Q: The target is the bacterial addiction module toxin RelE: MRPQAELDIDEAYRWYEMQRDGLGDAFLQSVSDALERIKENPDGYQLIDGQKRRVLLHGFPYSLFFTIVDETVAVLGCFHASRNPTVWKKRR

The starting nanobody, numbered sequentially along its chain, is: EVQLVESGGGVVQPGGSLRLSCAASGFTFSDYFMSWVRQAPGKGPEWVSWITGKFGGRFYADSVKGRFTISRDNSKNTLYLQMNSLRPEDTALYYCARDPLEILLGGPGYSSQGTLVTVSS

Computed backbone of the complex, before any changes:
Amino acid sequence: MRPQAELDIDEAYRWYEMQRDGLGDAFLQSVSDALERIKENPDGYQLIDGQKRRVLLHGFPYSLFFTIVDETVAVLGCFHASRNPTVWKKRR
Amino acid sequence: EVQLVESGGGVVQPGGSLRLSCAASGFTFSDYFMSWVRQAPGKGPEWVSWITGKFGGRFYADSVKGRFTISRDNSKNTLYLQMNSLRPEDTALYYCARDPLEILLGGPGYSSQGTLVTVSS
Repeated sequence: MRPQAELDIDEAYRWYEMQRDGLGDAFLQSVSDALERIKENPDGYQLIDGQKRRVLLHGFPYSLFFTIVDETVAVLGCFHASRNPTVWKKRR
Repeated sequence: EVQLVESGGGVVQPGGSLRLSCAASGFTFSDYFMSWVRQAPGKGPEWVSWITGKFGGRFYADSVKGRFTISRDNSKNTLYLQMNSLRPEDTALYYCARDPLEILLGGPGYSSQGTLVTVSS
């Protein structure tokens, strides 16, 4: 996972935890569940921009953006659904 | 170069406690998620817990929830795992890893060599 993607997740965690105790933990659970889905079938997610793919987080309006390079999944970012697409298109 | 060195393993009776430590060097510790992974004899690796770099987000496998606590001290570049209410099935080689989610996804990871924890009467 790219350091910027980890920071995206950590900042979202902080935001949700500030809204309500335990909501950040639920967000991290949703991230973990999404990563398991990617692991099970990384090629099953549609390309959305060149080599980039997206998976929705269940229960939260965020998506993980990732690419596959050789045998490795690289998570590029984690962004709110309302964010301008240029934000995640610049990642890599 | 990235180095992760763990300590604190040993033999403990069921119901006992141990605290593992992992000393990190060669990278900016607070920029990275950290994790604990265990591998029991004859089994594949099990991802026990991970912690975010800066804001204290923590995740636990169901098998250890309520018994294990992950923590970090970014000023000392050290990761910890407090293991309470230990059971014989917790017997495994425990190691720490940087970027736990990359290891889960089959990517290259940086991990320590491991410390043995044995829970036995």

A: All structures and outcomes here come from computational predictions of the binding interface, not from measurements.

Q: Round 1 mutates the binder's glycine 57 to alanine and aspartate 99 to histidine. By your best estimate, does that strengthen, weaken or preserve binding?

A: It weakens it greatly, by this estimate, so the starting design remains the current lead. Gly57 grazed the target's Tyr13 and Leu28, and Asp99 sat near the like-charged target Glu6. Removing that repulsion sounds helpful, but the variant cannot be placed reliably on RelE, and neither mutation can be blamed alone.

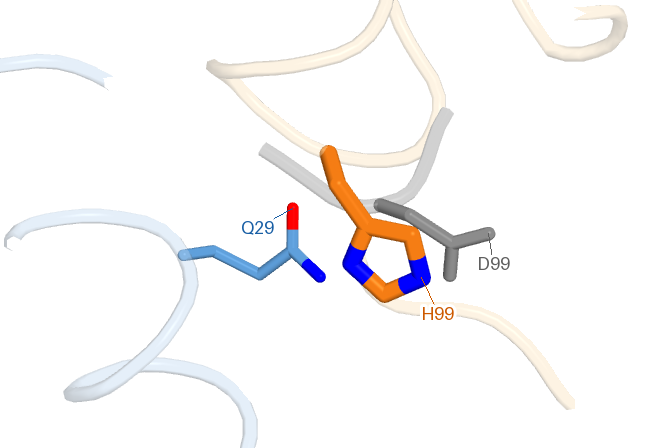
Aspartate 99 to histidine near target Gln29, with the old binder laid onto the new pose, the old side chain gray, the new orange and the target blue. Only one of the repeated predictions is pictured each time, with dashes for its possible hydrogen bonds; a bond that most other predictions lack is treated as absent in the text.

Q: In round 2, how does phenylalanine 55 to tyrosine affect the thermodynamic favourability of binding?

A: It is predicted to go up, and Tyr55 is kept. Phe55 lay against the target's helical residues Asp10, Glu11, Tyr13 and Arg14. Tyrosine still rests on Asp10, Tyr13 and Arg14, giving up a backbone hydrogen bond to Asp10 and gaining a hydrogen bond to Arg14. In this setting, a hydroxyl may suit the charged surroundings.

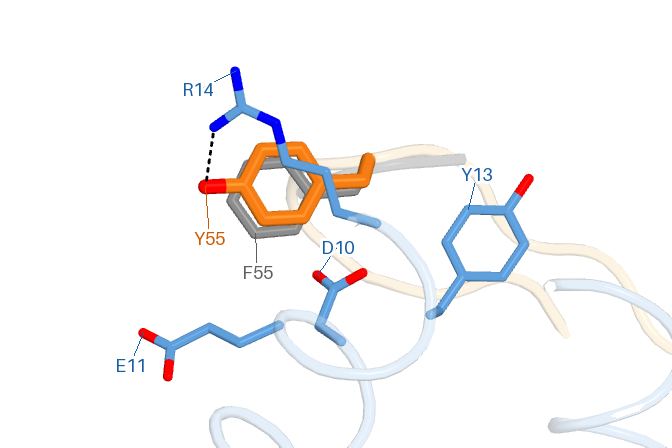
Phenylalanine 55 to tyrosine, with target Asp10, Glu11, Tyr13 and Arg14.

Q: Should I prioritize round 3, glycine 56 to leucine with glycine 106 to threonine?

A: No, predicted binding falls, and both are dropped. Leu56 only skims the target's Asp10 and Tyr13, as glycine did, and position 106 finds no lasting partner either way. Elsewhere, binder Trp47 and Trp50 gain contacts while Phe33 stops resting on target Asp10, so the cost may be indirect.

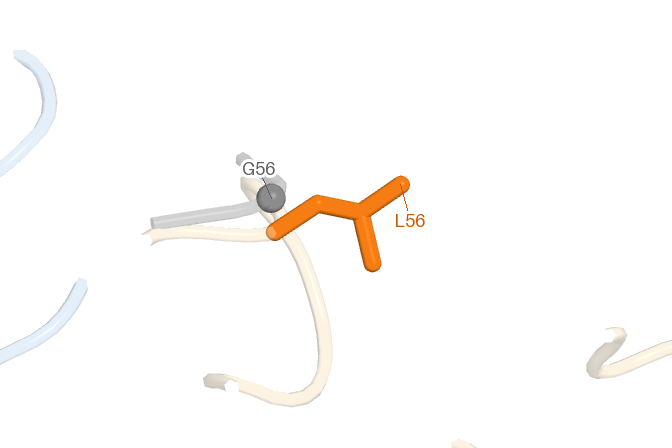
Glycine 56 to leucine, with no target residue near enough to draw.

Q: Round 4 combines tyrosine 55 to isoleucine, arginine 58 to tyrosine and glycine 106 to asparagine. Is it predicted to be the better binder?

A: No, far worse, so the current lead stands. No dependable bound arrangement emerges. Of the three original residues, only Tyr55 engaged RelE substantially, making its lost ring a plausible but unisolated cause.

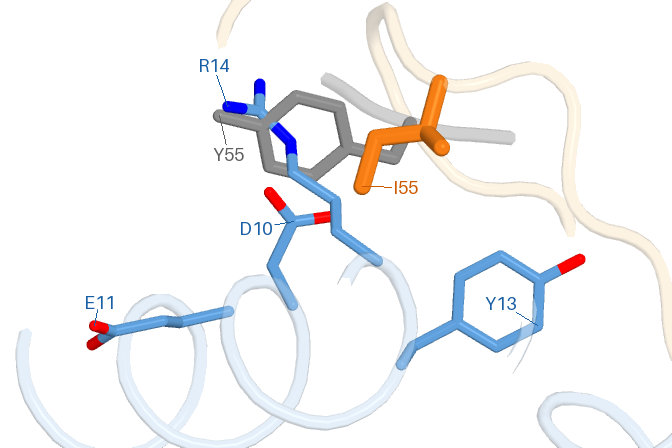
Tyrosine 55 to isoleucine, with target Asp10, Glu11, Tyr13 and Arg14.

Q: How does binding shift, if at all, with glycine 53 to tyrosine in round 5?

A: It shifts downward in the prediction, so glycine stays. Both residues form a backbone hydrogen bond to the target's Asp10, and the ring adds no contact of its own. Packing rearranges around target Leu35, perhaps because accommodating the bulk changes how the binder sits.

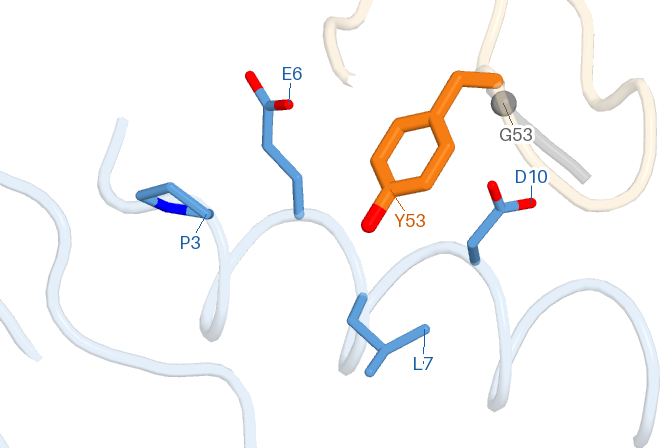
Glycine 53 to tyrosine, with target Pro3, Glu6, Leu7 and Asp10.

Q: What is your estimate for round 6: arginine 58 to lysine, glutamate 102 to isoleucine and leucine 104 to histidine?

A: Binding strengthens, by this estimate, and all three carry forward. His104 keeps leucine's contact with the target's Leu35 and adds a hydrogen bond to neighbouring Glu36, which a leucine side chain cannot make. Position 58 stays peripheral, and 102 has no stable partner before or after. Elsewhere, binder Asp31 gains a salt bridge to target Arg2, and Tyr55 a hydrogen bond to target Glu11. The credit belongs to the set.

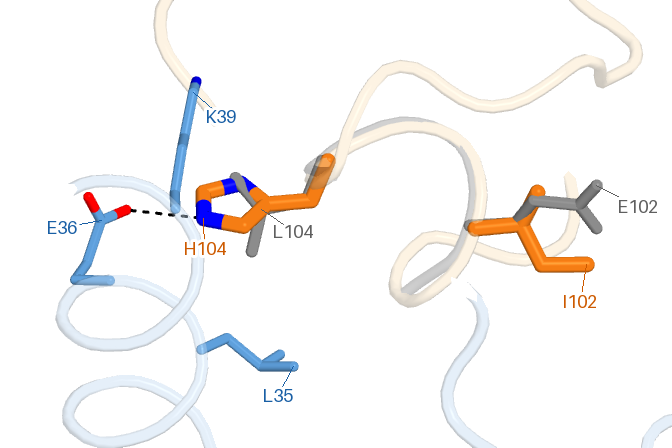
Leucine 104 to histidine and glutamate 102 to isoleucine, with target Leu35, Glu36 and Lys39.

Q: What does lysine 54 to leucine, in round 7, do to the favourability of binding?

A: Computed favourability goes up, and Leu54 joins the current lead. The backbone hydrogen bond to target Asp10 persists. Binder Trp50 now reaches target Val31 and Ser32, and Leu101 reaches target Ala5, although His104 loses its hydrogen bond. The benefit may come from better packing away from the mutation.

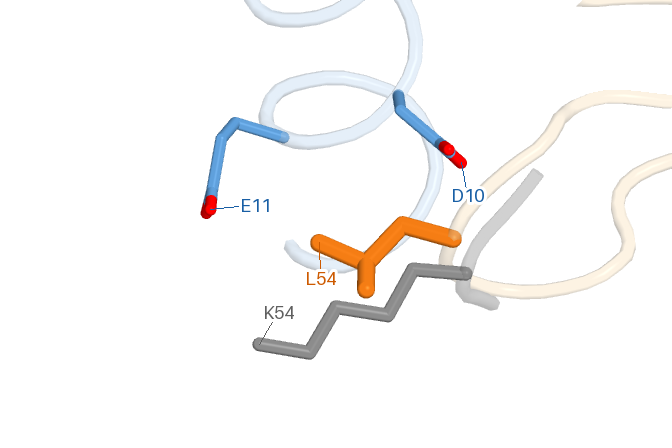
Lysine 54 to leucine, with target Asp10 and Glu11.

Q: Round 8 is glycine 57 to threonine. Should I prioritize making it?

A: No, expected binding falls sharply, and glycine stays. Gly57 only brushed the target's Tyr13 and Leu28, yet with threonine the complex has no trustworthy pose. The loop may need glycine's small size or unusual backbone freedom.

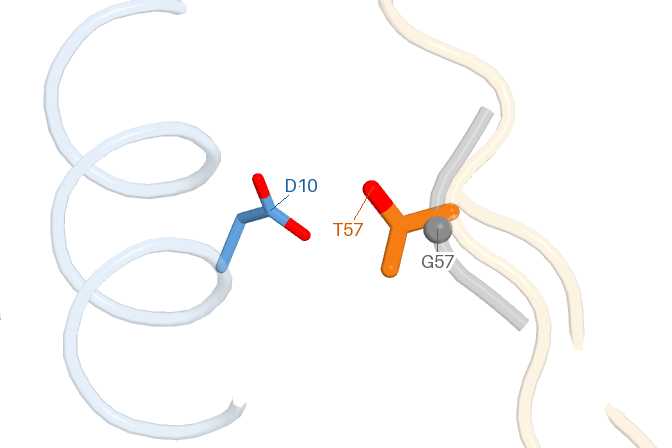
Glycine 57 to threonine near target Asp10, with the old binder laid onto the new pose.

Q: Is round 9's serine 30 to methionine variant predicted to bind better?

A: No, it is predicted comparable, and serine stays. A glancing contact with target Arg2 becomes a backbone hydrogen bond, but methionine's longer side chain finds nothing to settle against.

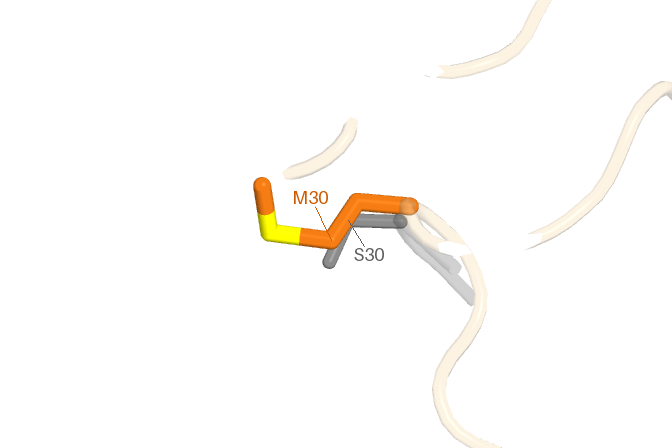
Serine 30 to methionine, with no target residue near enough to draw.

Q: Can you tell me how binding shifts in round 10, with glycine 53 to alanine and proline 100 to valine?

A: Modelled binding shifts upward, and both are kept. Their own contacts do not explain it: Ala53 retains the backbone hydrogen bond to target Asp10, and Val100, like proline, only grazes target Glu6 and Leu35. Elsewhere, binder Leu54 meets target Arg2, Ile103 meets target Val73, and Asp99 no longer sits close to target Glu6. Both mutations alter backbone flexibility, so either might help the loops settle.

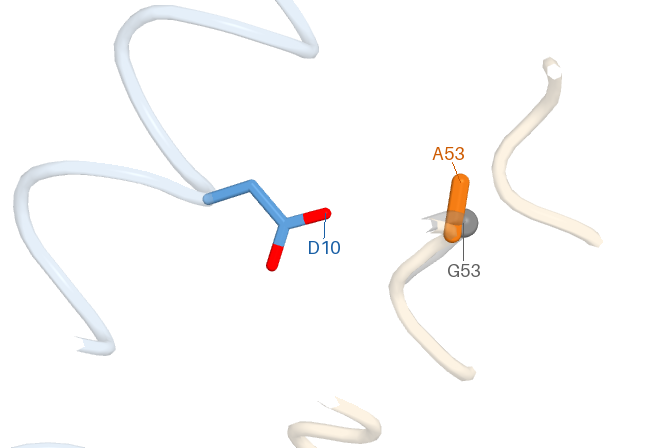
Glycine 53 to alanine, with target Asp10.

Q: Does lysine 58 to leucine, in round 11, strengthen, weaken or preserve binding?

A: It preserves it, by this estimate, and lysine stays. Either side chain hardly reaches the target's Asp25 and Leu28, which may be why the charge matters little.

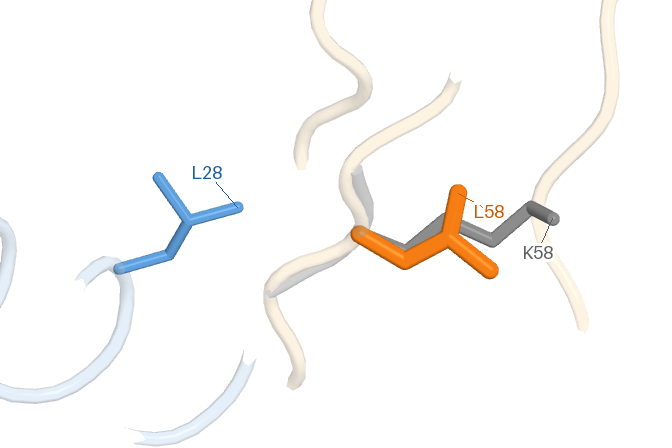
Lysine 58 to leucine, with target Leu28.

Q: Round 12 returns tyrosine 55 to phenylalanine. How is favourability affected?

A: It is essentially unaffected in the prediction, and tyrosine stays. The hydrogen bonds to target Glu11 and Arg14 disappear, while the ring packing and backbone bond to target Asp10 remain. This suggests that the ring does most of the work, and that tyrosine's earlier advantage depended on the surrounding design.

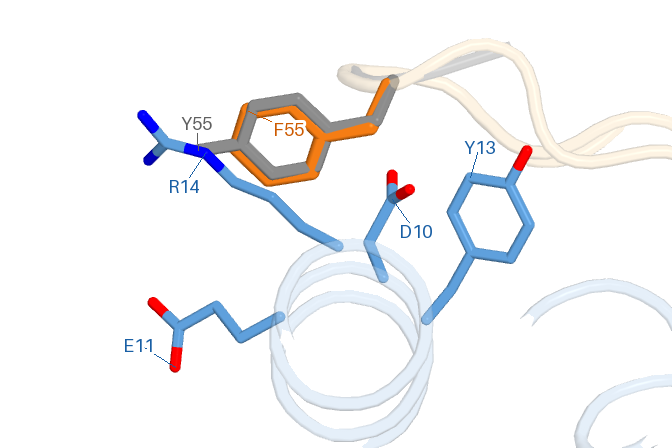
Tyrosine 55 to phenylalanine, with target Asp10, Glu11, Tyr13 and Arg14.

Q: Does round 13, isoleucine 102 to valine, deserve priority?

A: Not particularly; predicted binding is about the same, and isoleucine stays. Both residues just skirt the target's Thr72 and Val73, so trimming a carbon probably sacrifices little.

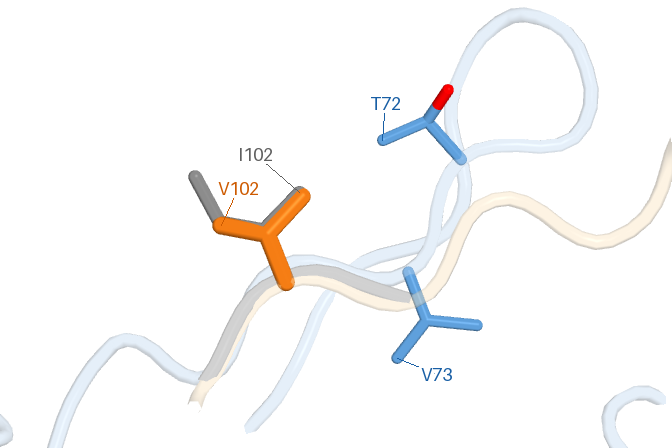
Isoleucine 102 to valine, with target Thr72 and Val73.

Q: Round 14 takes alanine 53 to glycine, isoleucine 102 to glutamate and histidine 104 to lysine. Is that the better predicted binder?

A: No, it is predicted worse, and none is kept. Glu102 gains contact with target Thr72, and Lys104 is as marginal as histidine was. However, position 53 loses its backbone bond to target Asp10, and binder Phe33 loses its bond to target Glu6 and its packing against Asp10. A looser hold on that helix may be responsible, though no single mutation is isolated.

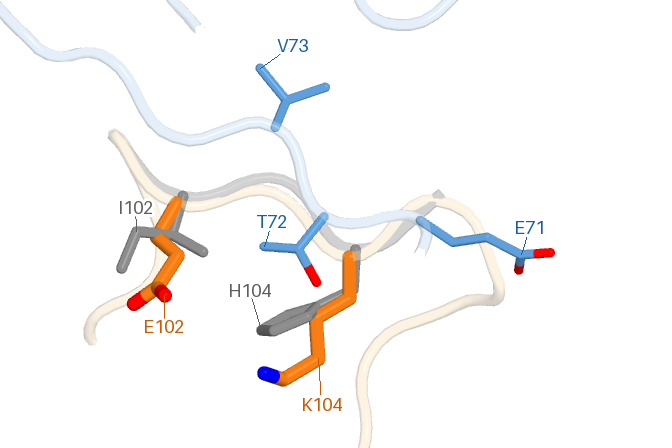
Isoleucine 102 to glutamate and histidine 104 to lysine, with target Glu71, Thr72 and Val73.

Q: Does binding shift with glycine 57 to histidine in round 15?

A: It shifts far downward in the prediction, so glycine stays. Histidine lies against target Tyr13, which glycine only brushed, but binder Asp31, Tyr32 and Phe33 lose interactions with target Arg2, Met1 and Asp10, respectively. Together with the alanine and threonine variants, this suggests that a side chain here disrupts the wider fit.

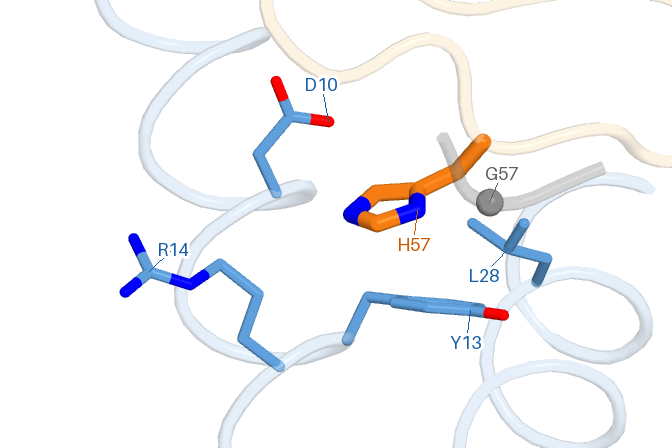
Glycine 57 to histidine, with target Asp10, Tyr13, Arg14 and Leu28.

Q: What do you estimate for round 16: tyrosine 32 to methionine, tyrosine 55 to tryptophan and leucine 105 to glycine?

A: Binding weakens greatly, by this estimate, and the current lead stands. Met32 loses tyrosine's hydrogen bond to the target's Met1 backbone and its contact with Pro3. Trp55 keeps much of the ring packing, without the bonds to target Glu11 and Arg14. Gly105 gives up leucine's hold on target Pro42, Glu71 and Val73. The binder also moves, plausibly because separate anchors go at once.

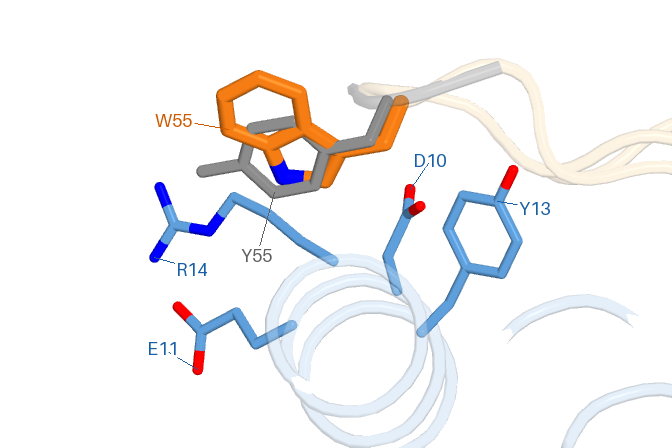
Tyrosine 55 to tryptophan, with target Asp10, Glu11, Tyr13 and Arg14.

Q: In round 17, how does favourability respond to leucine 101 to glutamine and leucine 105 to aspartate?

A: Computed favourability drops steeply, and both leucines stay. Leu101 nestled among the target's Ala5, Glu6, Ile9, Leu35 and Val75, and Leu105 against its Pro42, Glu71 and Val73. Their backbones also paired with those of Val75 and Glu71. Neither replacement holds a lasting contact, probably because these largely nonpolar patches cannot repay polar groups for shedding water.

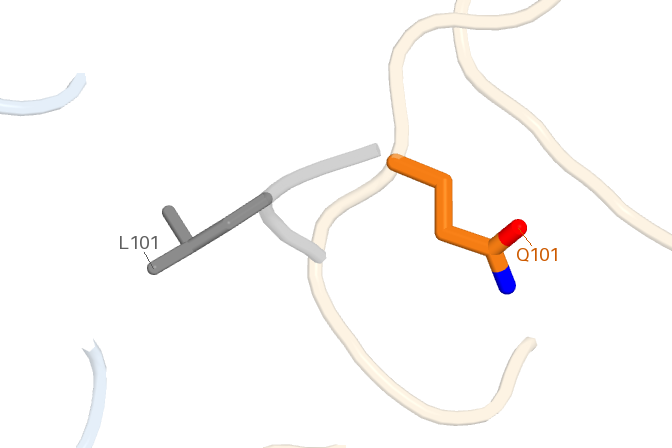
Leucine 101 to glutamine, with the old binder laid onto the new pose and no target residue near enough to draw.

Q: Should I prioritize phenylalanine 33 to tyrosine, from round 18?

A: No, predicted binding falls, and phenylalanine stays. Tyrosine keeps the packing against target Glu6, Ile9 and Asp10 and adds hydrogen bonds to Glu6 and Asp10. But binder Thr52 loses its hold on Asp10, and Asp31 its salt bridge to target Arg2. The hydroxyl may be displacing an existing partner of Asp10.

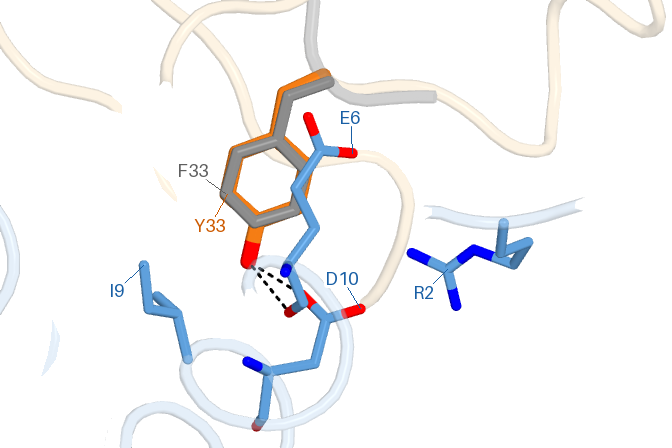
Phenylalanine 33 to tyrosine, with target Arg2, Glu6, Ile9 and Asp10.

Q: Which design comes out best overall?

A: The one from round 10, predicted to bind far better than the start, with a confidently modelled interface. Its new residues are Ala53, Leu54, Tyr55, Lys58, Val100, Ile102 and His104: EVQLVESGGGVVQPGGSLRLSCAASGFTFSDYFMSWVRQAPGKGPEWVSWITALYGGKFYADSVKGRFTISRDNSKNTLYLQMNSLRPEDTALYYCARDVLIIHLGGPGYSSQGTLVTVSS

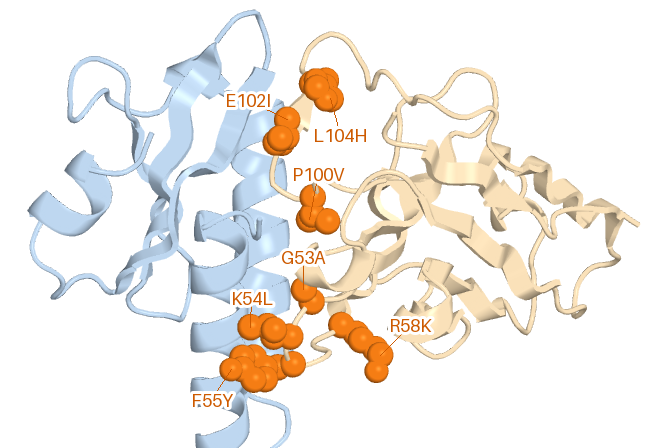
The whole final complex, with the target pale blue, the binder pale orange and side chains that differ from the start as orange spheres.

Q: What does RelE want from a binder?

A: The predictions favour a close fit around the target's Asp10, supplied by binder Phe33, Thr52 and the backbone of residues 53 to 55. They favour a small residue at 53, leucine over lysine at 54, and tyrosine or phenylalanine at 55.

They also favour hydrophobic side chains at binder 101, 103 and 105, whose backbones pair with the target's Val75, Val73 and Glu71. The binder's acidic Asp31 and aromatic Tyr32 hold the target's first residues, while aromatic Trp50 and Phe59 cover its helix from Leu28 to Ser32.

Binder positions 30, 58 and 102 tolerate the single mutations tried. The predictions disfavour replacing Gly57, adding a bulky ring at 53 or a hydroxyl to Phe33, and making 101 and 105 polar together. An extra hydrogen bond or contact can accompany weaker predicted binding when established anchors are lost.